The target is a probable protocatechuate 3,4-dioxygenase alpha chain, with this sequence: MSFQATPSQTVGPYYRIGLEPLYCTEIAPAQAQGTQVEVAGSVFDGLGAPVGDALLEIWQADAAGIYDHVADPRRGDHDPAFHGWGRVPTDVQGRFAFRTIKPGRVPGPKGPQAPHLVVLVFMRGLLRAAPTRLYFGDDDLDGDAILAQVPVERRATLIAQLRTPGRYQWDVRMQGESETVFFSY

The starting design is a 71-residue minibinder: SDDDENKEKVEEVVEYLAKKYNGIPAVMPDFDGDKYWLVFVTNEKYAYIFLVEIDDDGNVTIEPLLEKRIR

Structure prediction before any mutation:
């Protein structure tokens, strides 16, 4: 597992031109089970400048921690109103926002994972999206085996901060001193 | 090593799926083991998620998990 900077290859913003019709910032419909939350933040490049043409893809389990896919043996109990996918652009100031429900804890081989979102970041200069995770700062994060592998001093970059009831702040820093942890295989 | 072989196989799968579904790929390793990866492919009409497994014998299985259509 790597906690290093995003790969430096590519030219141009071709990654957003074909994706604009698929934006979805309201990930959870009103009938979805769970606690409704809003996540907002900004994407910054390695010089601290806002990235106004970034794209975040969000993937998550439902409120019970169940994914709607064939490999989840609990799929039959998945919330049929919830699909757990979003696509969120930044504005010209590098800001983004989306609404969803807080996922339940997904089982893992080393015990239940803390509630989290899988976040894929697309931006100019990347050959592939940069994968990361968002954890919620008011949750009990102890025992999450993935977060435990992140150096203690960098864990905060994966943790969205509760600002007011139901509203979280999470910034993404693509490189630099406070770079967000991105995962590699 | 086995890790290097699995990484090379995952790269081949990512390229294959990106080409087959005409989209921009991403890959996230499954942190619960060295045998599972999530591969994402996104184009103007669909977003796809695949679960990729490489077993102890090196066999590759690709399972489609999600196809989300543009509304």
């Amino acid at each position: 597992m790597s906690f290093q900077a995003t790969p430096s290859q590519t030219v141009g913003p071709y990654y957003r031109i074909g994706l604009e019709p698929l934006y979805c910032t309201e990930i959870a419909p009103a009938q979805a089970q769970g606690t409704q939350v809003e996540v907002a933040g900004s994407v910054f490049d390695g010089l601290g400048a806002p990235v106004g043409d970034a794209l975040l893809e969000i993937w998550q389990a439902d409120a019970a921690g169940i994914y709607d896919h064939v490999a989840d043996p609990r799929r039959g109990d998945h919330d049929p109103a919830f699909h757990g996918w979003g696509r969120v652009p930044t504005d010209v100031q590098g800001r983004f926002a989306f609404r969803t429900i807080k996922p339940g804890r997904v089982p893992g081989p080393k015990g239940p994972q803390a509630p989290h979102l899988v976040v894929l970041v697309f931006m100019r200069g990347l050959l592939r999206a940069a994968p990361t995770r968002l954890y919620f700062g008011d949750d009990d994060l102890d025992g999450d085996a993935i977060l435990a592998q992140v150096p203690v001093e960098r864990r905060a970059t994966l943790i969205a901060q509760l600002r007011t009831p139901g509203r979280y702040q999470w910034d993404v820093r693509m490189q630099g001193e406070s770079e967000t942890v991105f995962f590699s295989y | 090593s086995d890790d290097d072989e699995n990484k090379e196989k995952v790269e081949e799968v990512v390229e294959y799926l990106a080409k087959k579904y005409n989209g921009i790929p991403a890959v996230m390793p499954d942190f619960d083991g060295d045998k599972y990866w999530l591969v994402f492919v996104t184009n103007e009409k669909y977003a796809y998620i695949f679960l990729v497994e490489i077993d102890d014998d090196g066999n590759v299985t690709i399972e489609p998990l999600l196809e989300k259509r543009i509304r």

The binder lays its strands over a largely hydrophobic target surface that includes Trp59, Trp85, Leu120 and Phe122, with the charged Glu57 alongside. The binder's helix meets target Arg128 and Tyr185, while the loop after its first strand reaches toward target Pro109 and Ile146. All structures and binding effects here come from computation rather than measurement, so they may be mistaken. Each variant is built on and compared with the reference, the best design so far, initially the starting design.

The first variant combines E11L in the helix with E63G in the fourth strand and is predicted to bind more weakly. In the reference, binder Glu11 forms a salt bridge with target Arg128 and a hydrogen bond to target Tyr185, whereas binder Glu63 only grazes target Val70. Leucine's side chain can make neither polar bond, a plausible cause, but the variant has no reliable pose and the edits are not separated.

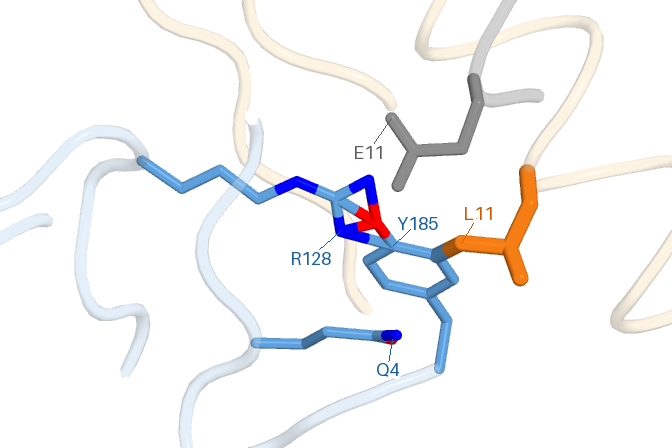
E11L is shown near Arg128 and Tyr185, with the old side chain in gray, the new one in orange and target residues in blue. Each close-up shows one of several predicted models, with close polar atoms joined by dashes; only those that persist from model to model count as bonds in the text.

A47I, in the third strand, leaves predicted affinity about the same. Alanine and isoleucine both rest against target Trp85, so the extra bulk seems tolerated without finding a new partner. The reference keeps alanine.

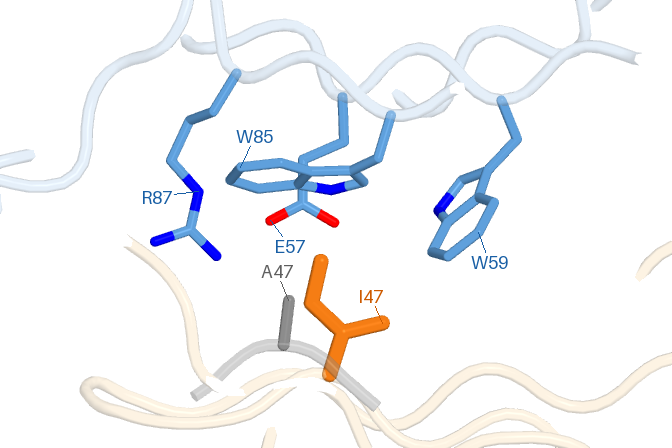
A47I is shown with target Glu57, Trp59, Trp85 and Arg87.

With A26E, in the first strand, predicted affinity falls. Binder Ala26 fits against target Leu120 and Ala129. The variant cannot be placed with confidence, but a long, charged side chain probably suits this small nonpolar space poorly.

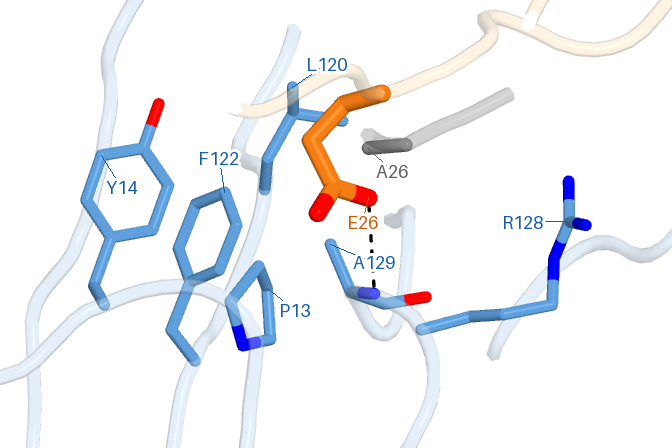
A26E is shown with target Leu120, Phe122 and Ala129.

Pairing V10L in the helix with F31K in the loop is expected to reduce affinity. Binder Val10 lies against target Tyr185, and binder Phe31 against target Ile146 and Phe183. Leucine might crowd the first contact, or lysine's charge might disturb the second; no dependable pose emerges to tell these apart.

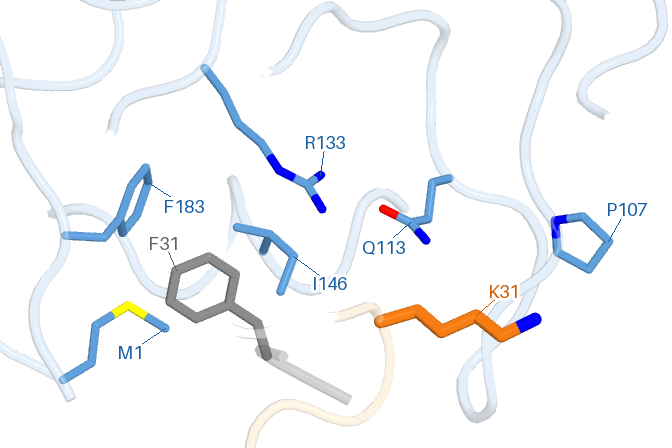
F31K is overlaid on the earlier design's pose, near target Arg133, Ile146 and Phe183.

F31H alone makes little difference to predicted affinity and is not kept. Histidine gives up the packing on target Ile146 and Phe183 and only brushes Pro109, while binder Thr42 stops packing against target Glu57. This suggests that the phenylalanine's hydrophobic contacts are dispensable.

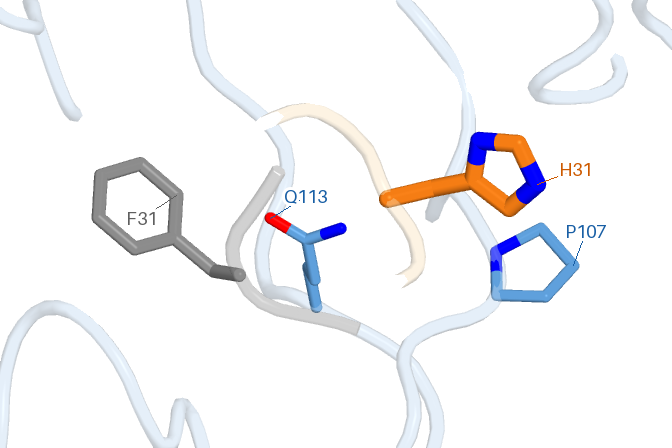
F31H is shown near target Pro107 and Gln113, with the old binder overlaid on the new pose.

The F40I variant is predicted to bind more weakly. From the second strand, binder Phe40 presses against target Trp59 and Leu120. The shorter, branched isoleucine probably cannot cover them as a flat ring does, though its pose is too uncertain to confirm this.

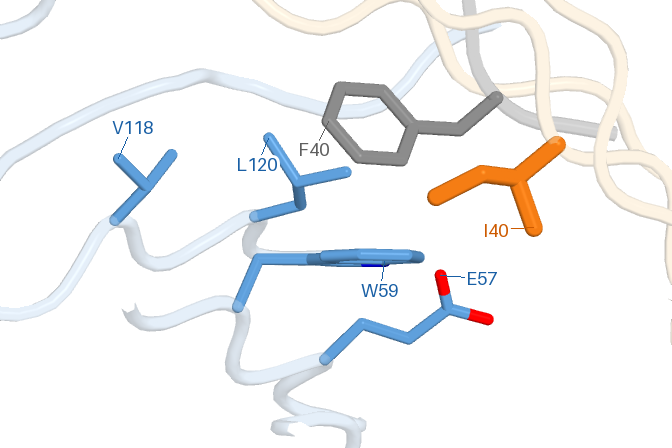
F40I is shown with target Trp59, Val118 and Leu120.

Predicted affinity holds steady with L51F, in the third strand. Binder Leu51 hardly reaches target Ala71, and phenylalanine finds no consistent partner, so the position appears peripheral. The reference is unchanged.

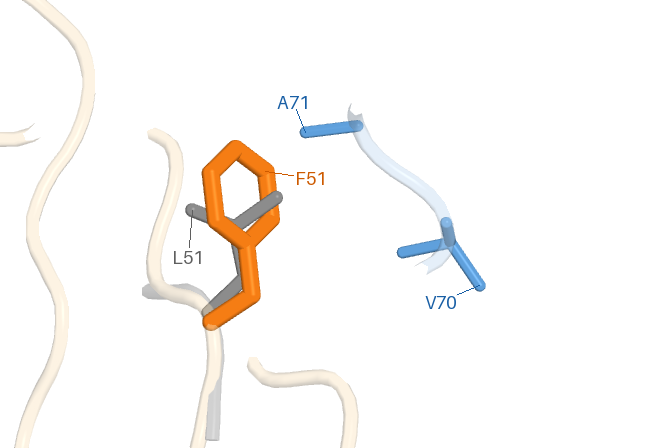
L51F is shown with target Val70 and Ala71.

Together, T42S in the second strand and I70V near the C-terminus are expected to enhance affinity greatly. Binder Ser42 keeps threonine's hydrogen bond to target Glu57, but packs against target Phe122 instead of against Glu57. Binder Val70 keeps isoleucine's contact with target Leu22 and adds Trp85. Each edit trims away one carbon, which may let the surfaces settle closer, though neither can be credited alone. Both enter the reference.

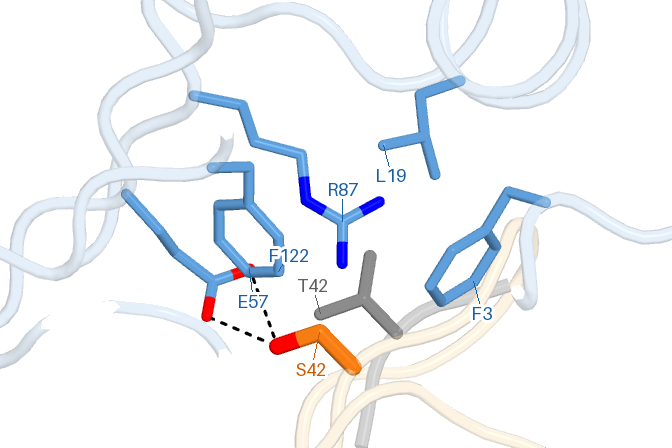
T42S is shown with target Glu57, Arg87 and Phe122.

With F31E, the design is predicted to bind more tightly. In the current reference, binder Phe31 leans on target Pro109, and glutamate does the same. Elsewhere, binder Leu66 gains contact with target Tyr67 and Asp68, while binder Leu65 leaves target Ala71. The local packing does not explain the gain, although a negative charge may suit a site that includes target Lys110 and Arg133. The edit is carried forward.

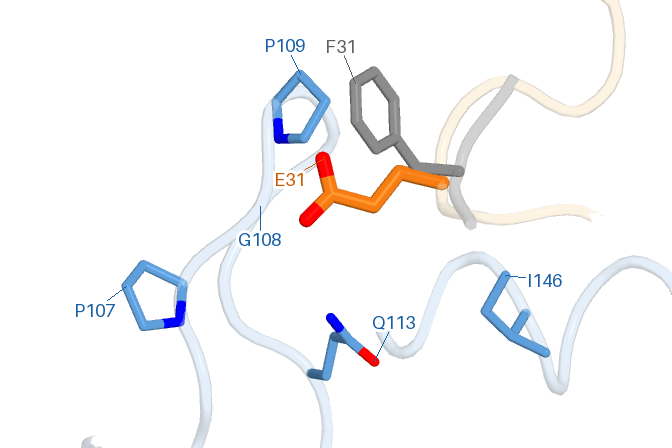
F31E is shown with target Pro109, Gln113 and Ile146.

E31K reverses that charge, and predicted affinity falls sharply. Lysine loses target Pro109 without finding a steady replacement, and the binder shifts: its Met28, Pro29 and Phe40 part from target Phe183, Ser184 and Val118, respectively. With phenylalanine and histidine roughly equivalent and glutamate favored, a reasonable inference is that charge matters more here than hydrophobicity. Glutamate stays.

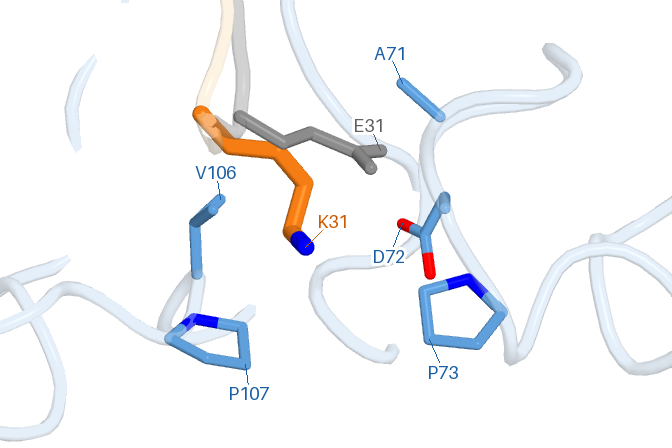
E31K is shown near target Asp72, Pro73 and Pro107, with the old binder overlaid on the new pose.

M28R, in the first strand, is expected to reduce affinity substantially. Binder Met28 nestles against target Pro131 and Phe183, nonpolar partners suited to its flexible, uncharged side chain. Arginine yields no trustworthy pose, perhaps because burying its charge there is costly.

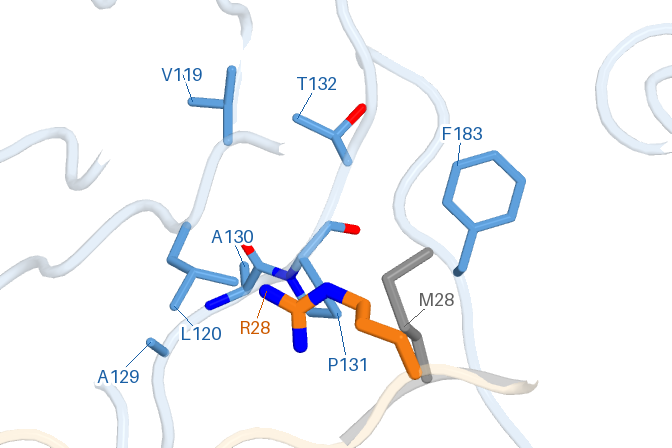
M28R is overlaid on the earlier design's pose, near target Pro131 and Phe183.

A variant with E11Y in the helix and I24Y in the first strand is predicted to bind far more weakly. Binder Tyr11 still touches target Arg128 and Tyr185 and hydrogen-bonds to the latter's backbone, but the salt bridge is gone. Binder Tyr24 keeps target Phe122 and Arg128, trades Tyr14 for Leu127 and Ala129, and hydrogen-bonds to the backbones of target Pro13 and Leu126. Meanwhile, binder Pro25, Val27 and Pro29 lose their packing on target Arg128, Tyr185 and Ser184. The new contacts apparently cannot offset a lost charge pair and a loosened strand.

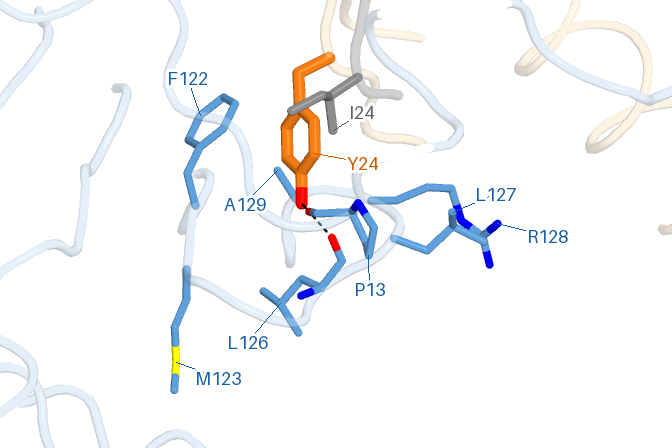
I24Y is shown with target Pro13, Phe122, Leu126 and Arg128.

Predicted affinity falls steeply when P25N and V27L are combined in the first strand. In the reference, binder Pro25 lies against target Arg128 and shares a backbone hydrogen bond with target Ala129, while binder Val27 meets target Tyr185. Losing proline's rigidity or lengthening the valine could upset this close fit, but the variant's placement is too uncertain to say which.

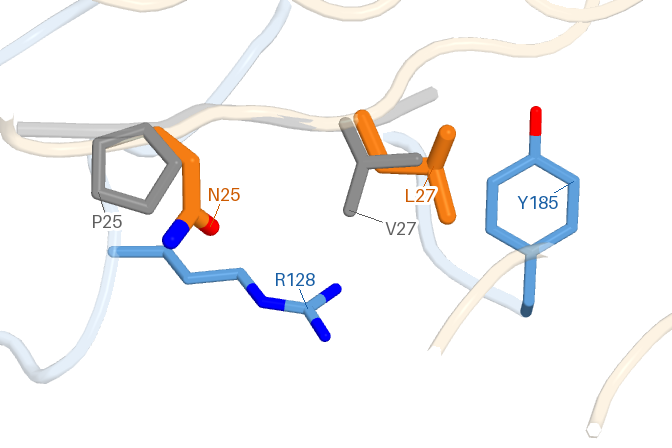
P25N and V27L are shown with target Arg128 and Tyr185.

The L65A variant, edited in the fourth strand, is predicted to bind much more weakly. Leucine's packing against target His69 gives way to a backbone hydrogen bond with target Val70, and the pose moves. Binder Glu31 gains a hydrogen bond to target Gln113, but binder Leu66 loses target Tyr67 and Asp68, and binder Lys68 loses target Trp59. The leucine thus seems to hold its strand in position.

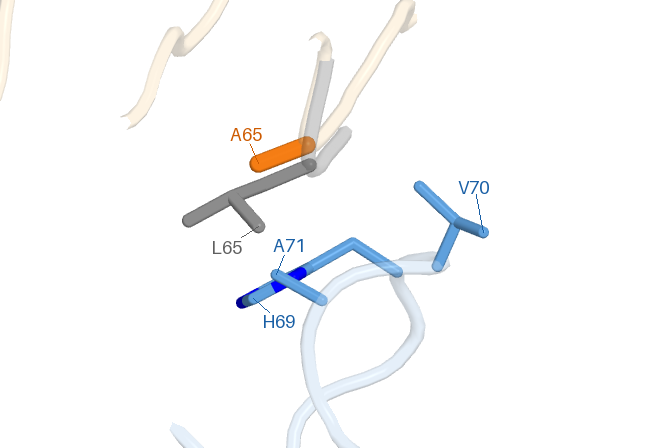
L65A is shown with target His69, Val70 and Ala71.

With G33P, in the loop after the first strand, predicted affinity rises. Glycine has no lasting target contact, and proline only skims target Gln149, so direct packing explains little. However, binder Glu31 gains a hydrogen bond to target Gln113, and binder Leu65 gains a backbone hydrogen bond to target His69. Proline restricts a backbone that glycine leaves flexible, and may hold the loop in a useful shape. This variant becomes the reference.

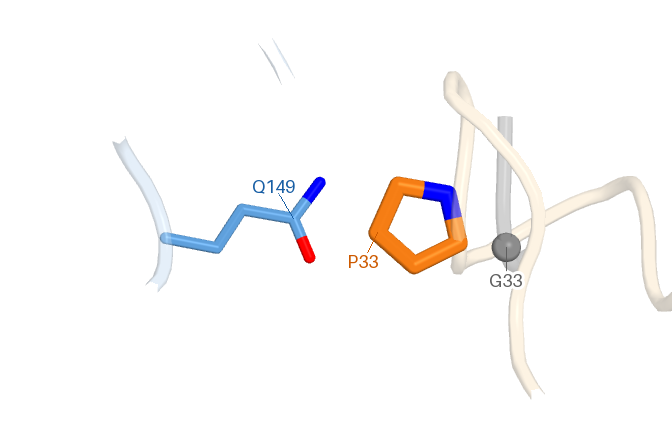
G33P is shown with target Gln149.

Combining V14A in the helix with A47F in the third strand is expected to reduce affinity. Binder Ala14 loses valine's light touch on target Arg128, while binder Phe47 keeps target Trp59 and Trp85 and adds Glu57. Binder Ala26 and Leu65 gain packing on target Leu120 and Ala71, and binder Ser42 gains a hydrogen bond to target Arg87. Against that, the backbone bond to target His69 disappears, and binder Lys68 and Val70 lose target Trp59 and Leu22. The large ring may displace the neighboring strand, though its effect is not isolated. Neither edit is kept.

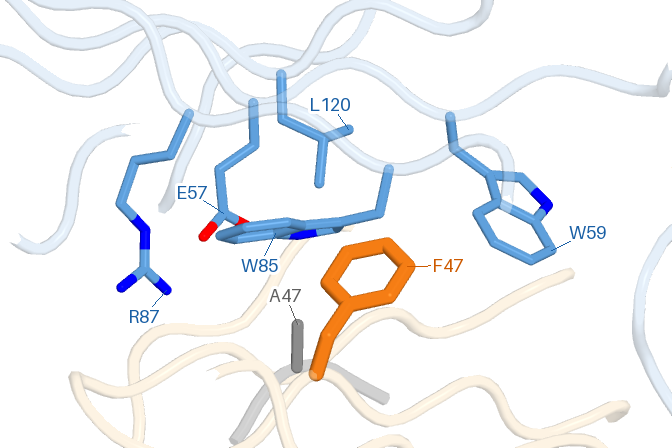
A47F is shown with target Glu57, Trp59 and Trp85.

The best design carries F31E, G33P, T42S and I70V, has a confidently modelled interface, and is predicted to bind far more tightly than the start: SDDDENKEKVEEVVEYLAKKYNGIPAVMPDEDPDKYWLVFVSNEKYAYIFLVEIDDDGNVTIEPLLEKRVR

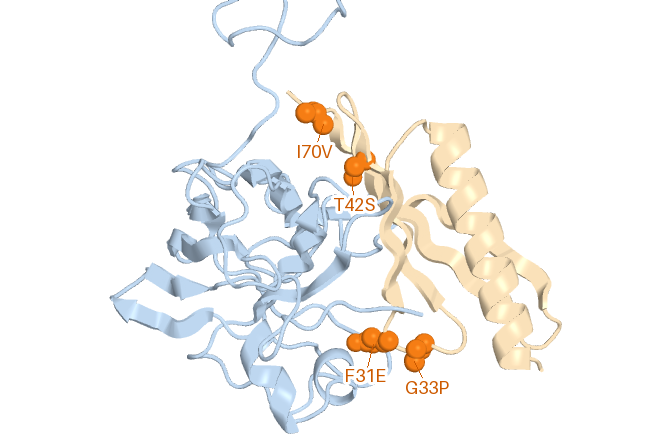
The final complex shows the target in pale blue and the binder in pale orange, with side chains that differ from the start as orange spheres.

For this target, the predictions favor a binder with closely fitted nonpolar strands: a small Ala26 against target Ala129, Met28 against target Pro131 and Phe183, an aromatic Phe40 over target Trp59 and Leu120, and Leu65 against target His69. They also favor retaining binder Ile24, Pro25 and Val27, along with Glu11 for its polar bonds to target Arg128 and Tyr185, although these positions are tested only in paired edits.

Around that core, the favored binder has an acidic residue at position 31 near target Gln113, a rigid proline at 33, and the compact combination of Ser42, bonded to target Glu57, and Val70, against target Leu22 and Trp85. The predictions argue against positive charge at binder positions 28 and 31, glutamate at 26, and smaller side chains at 40 and 65, and they show no reward for extra bulk at 47 or 51.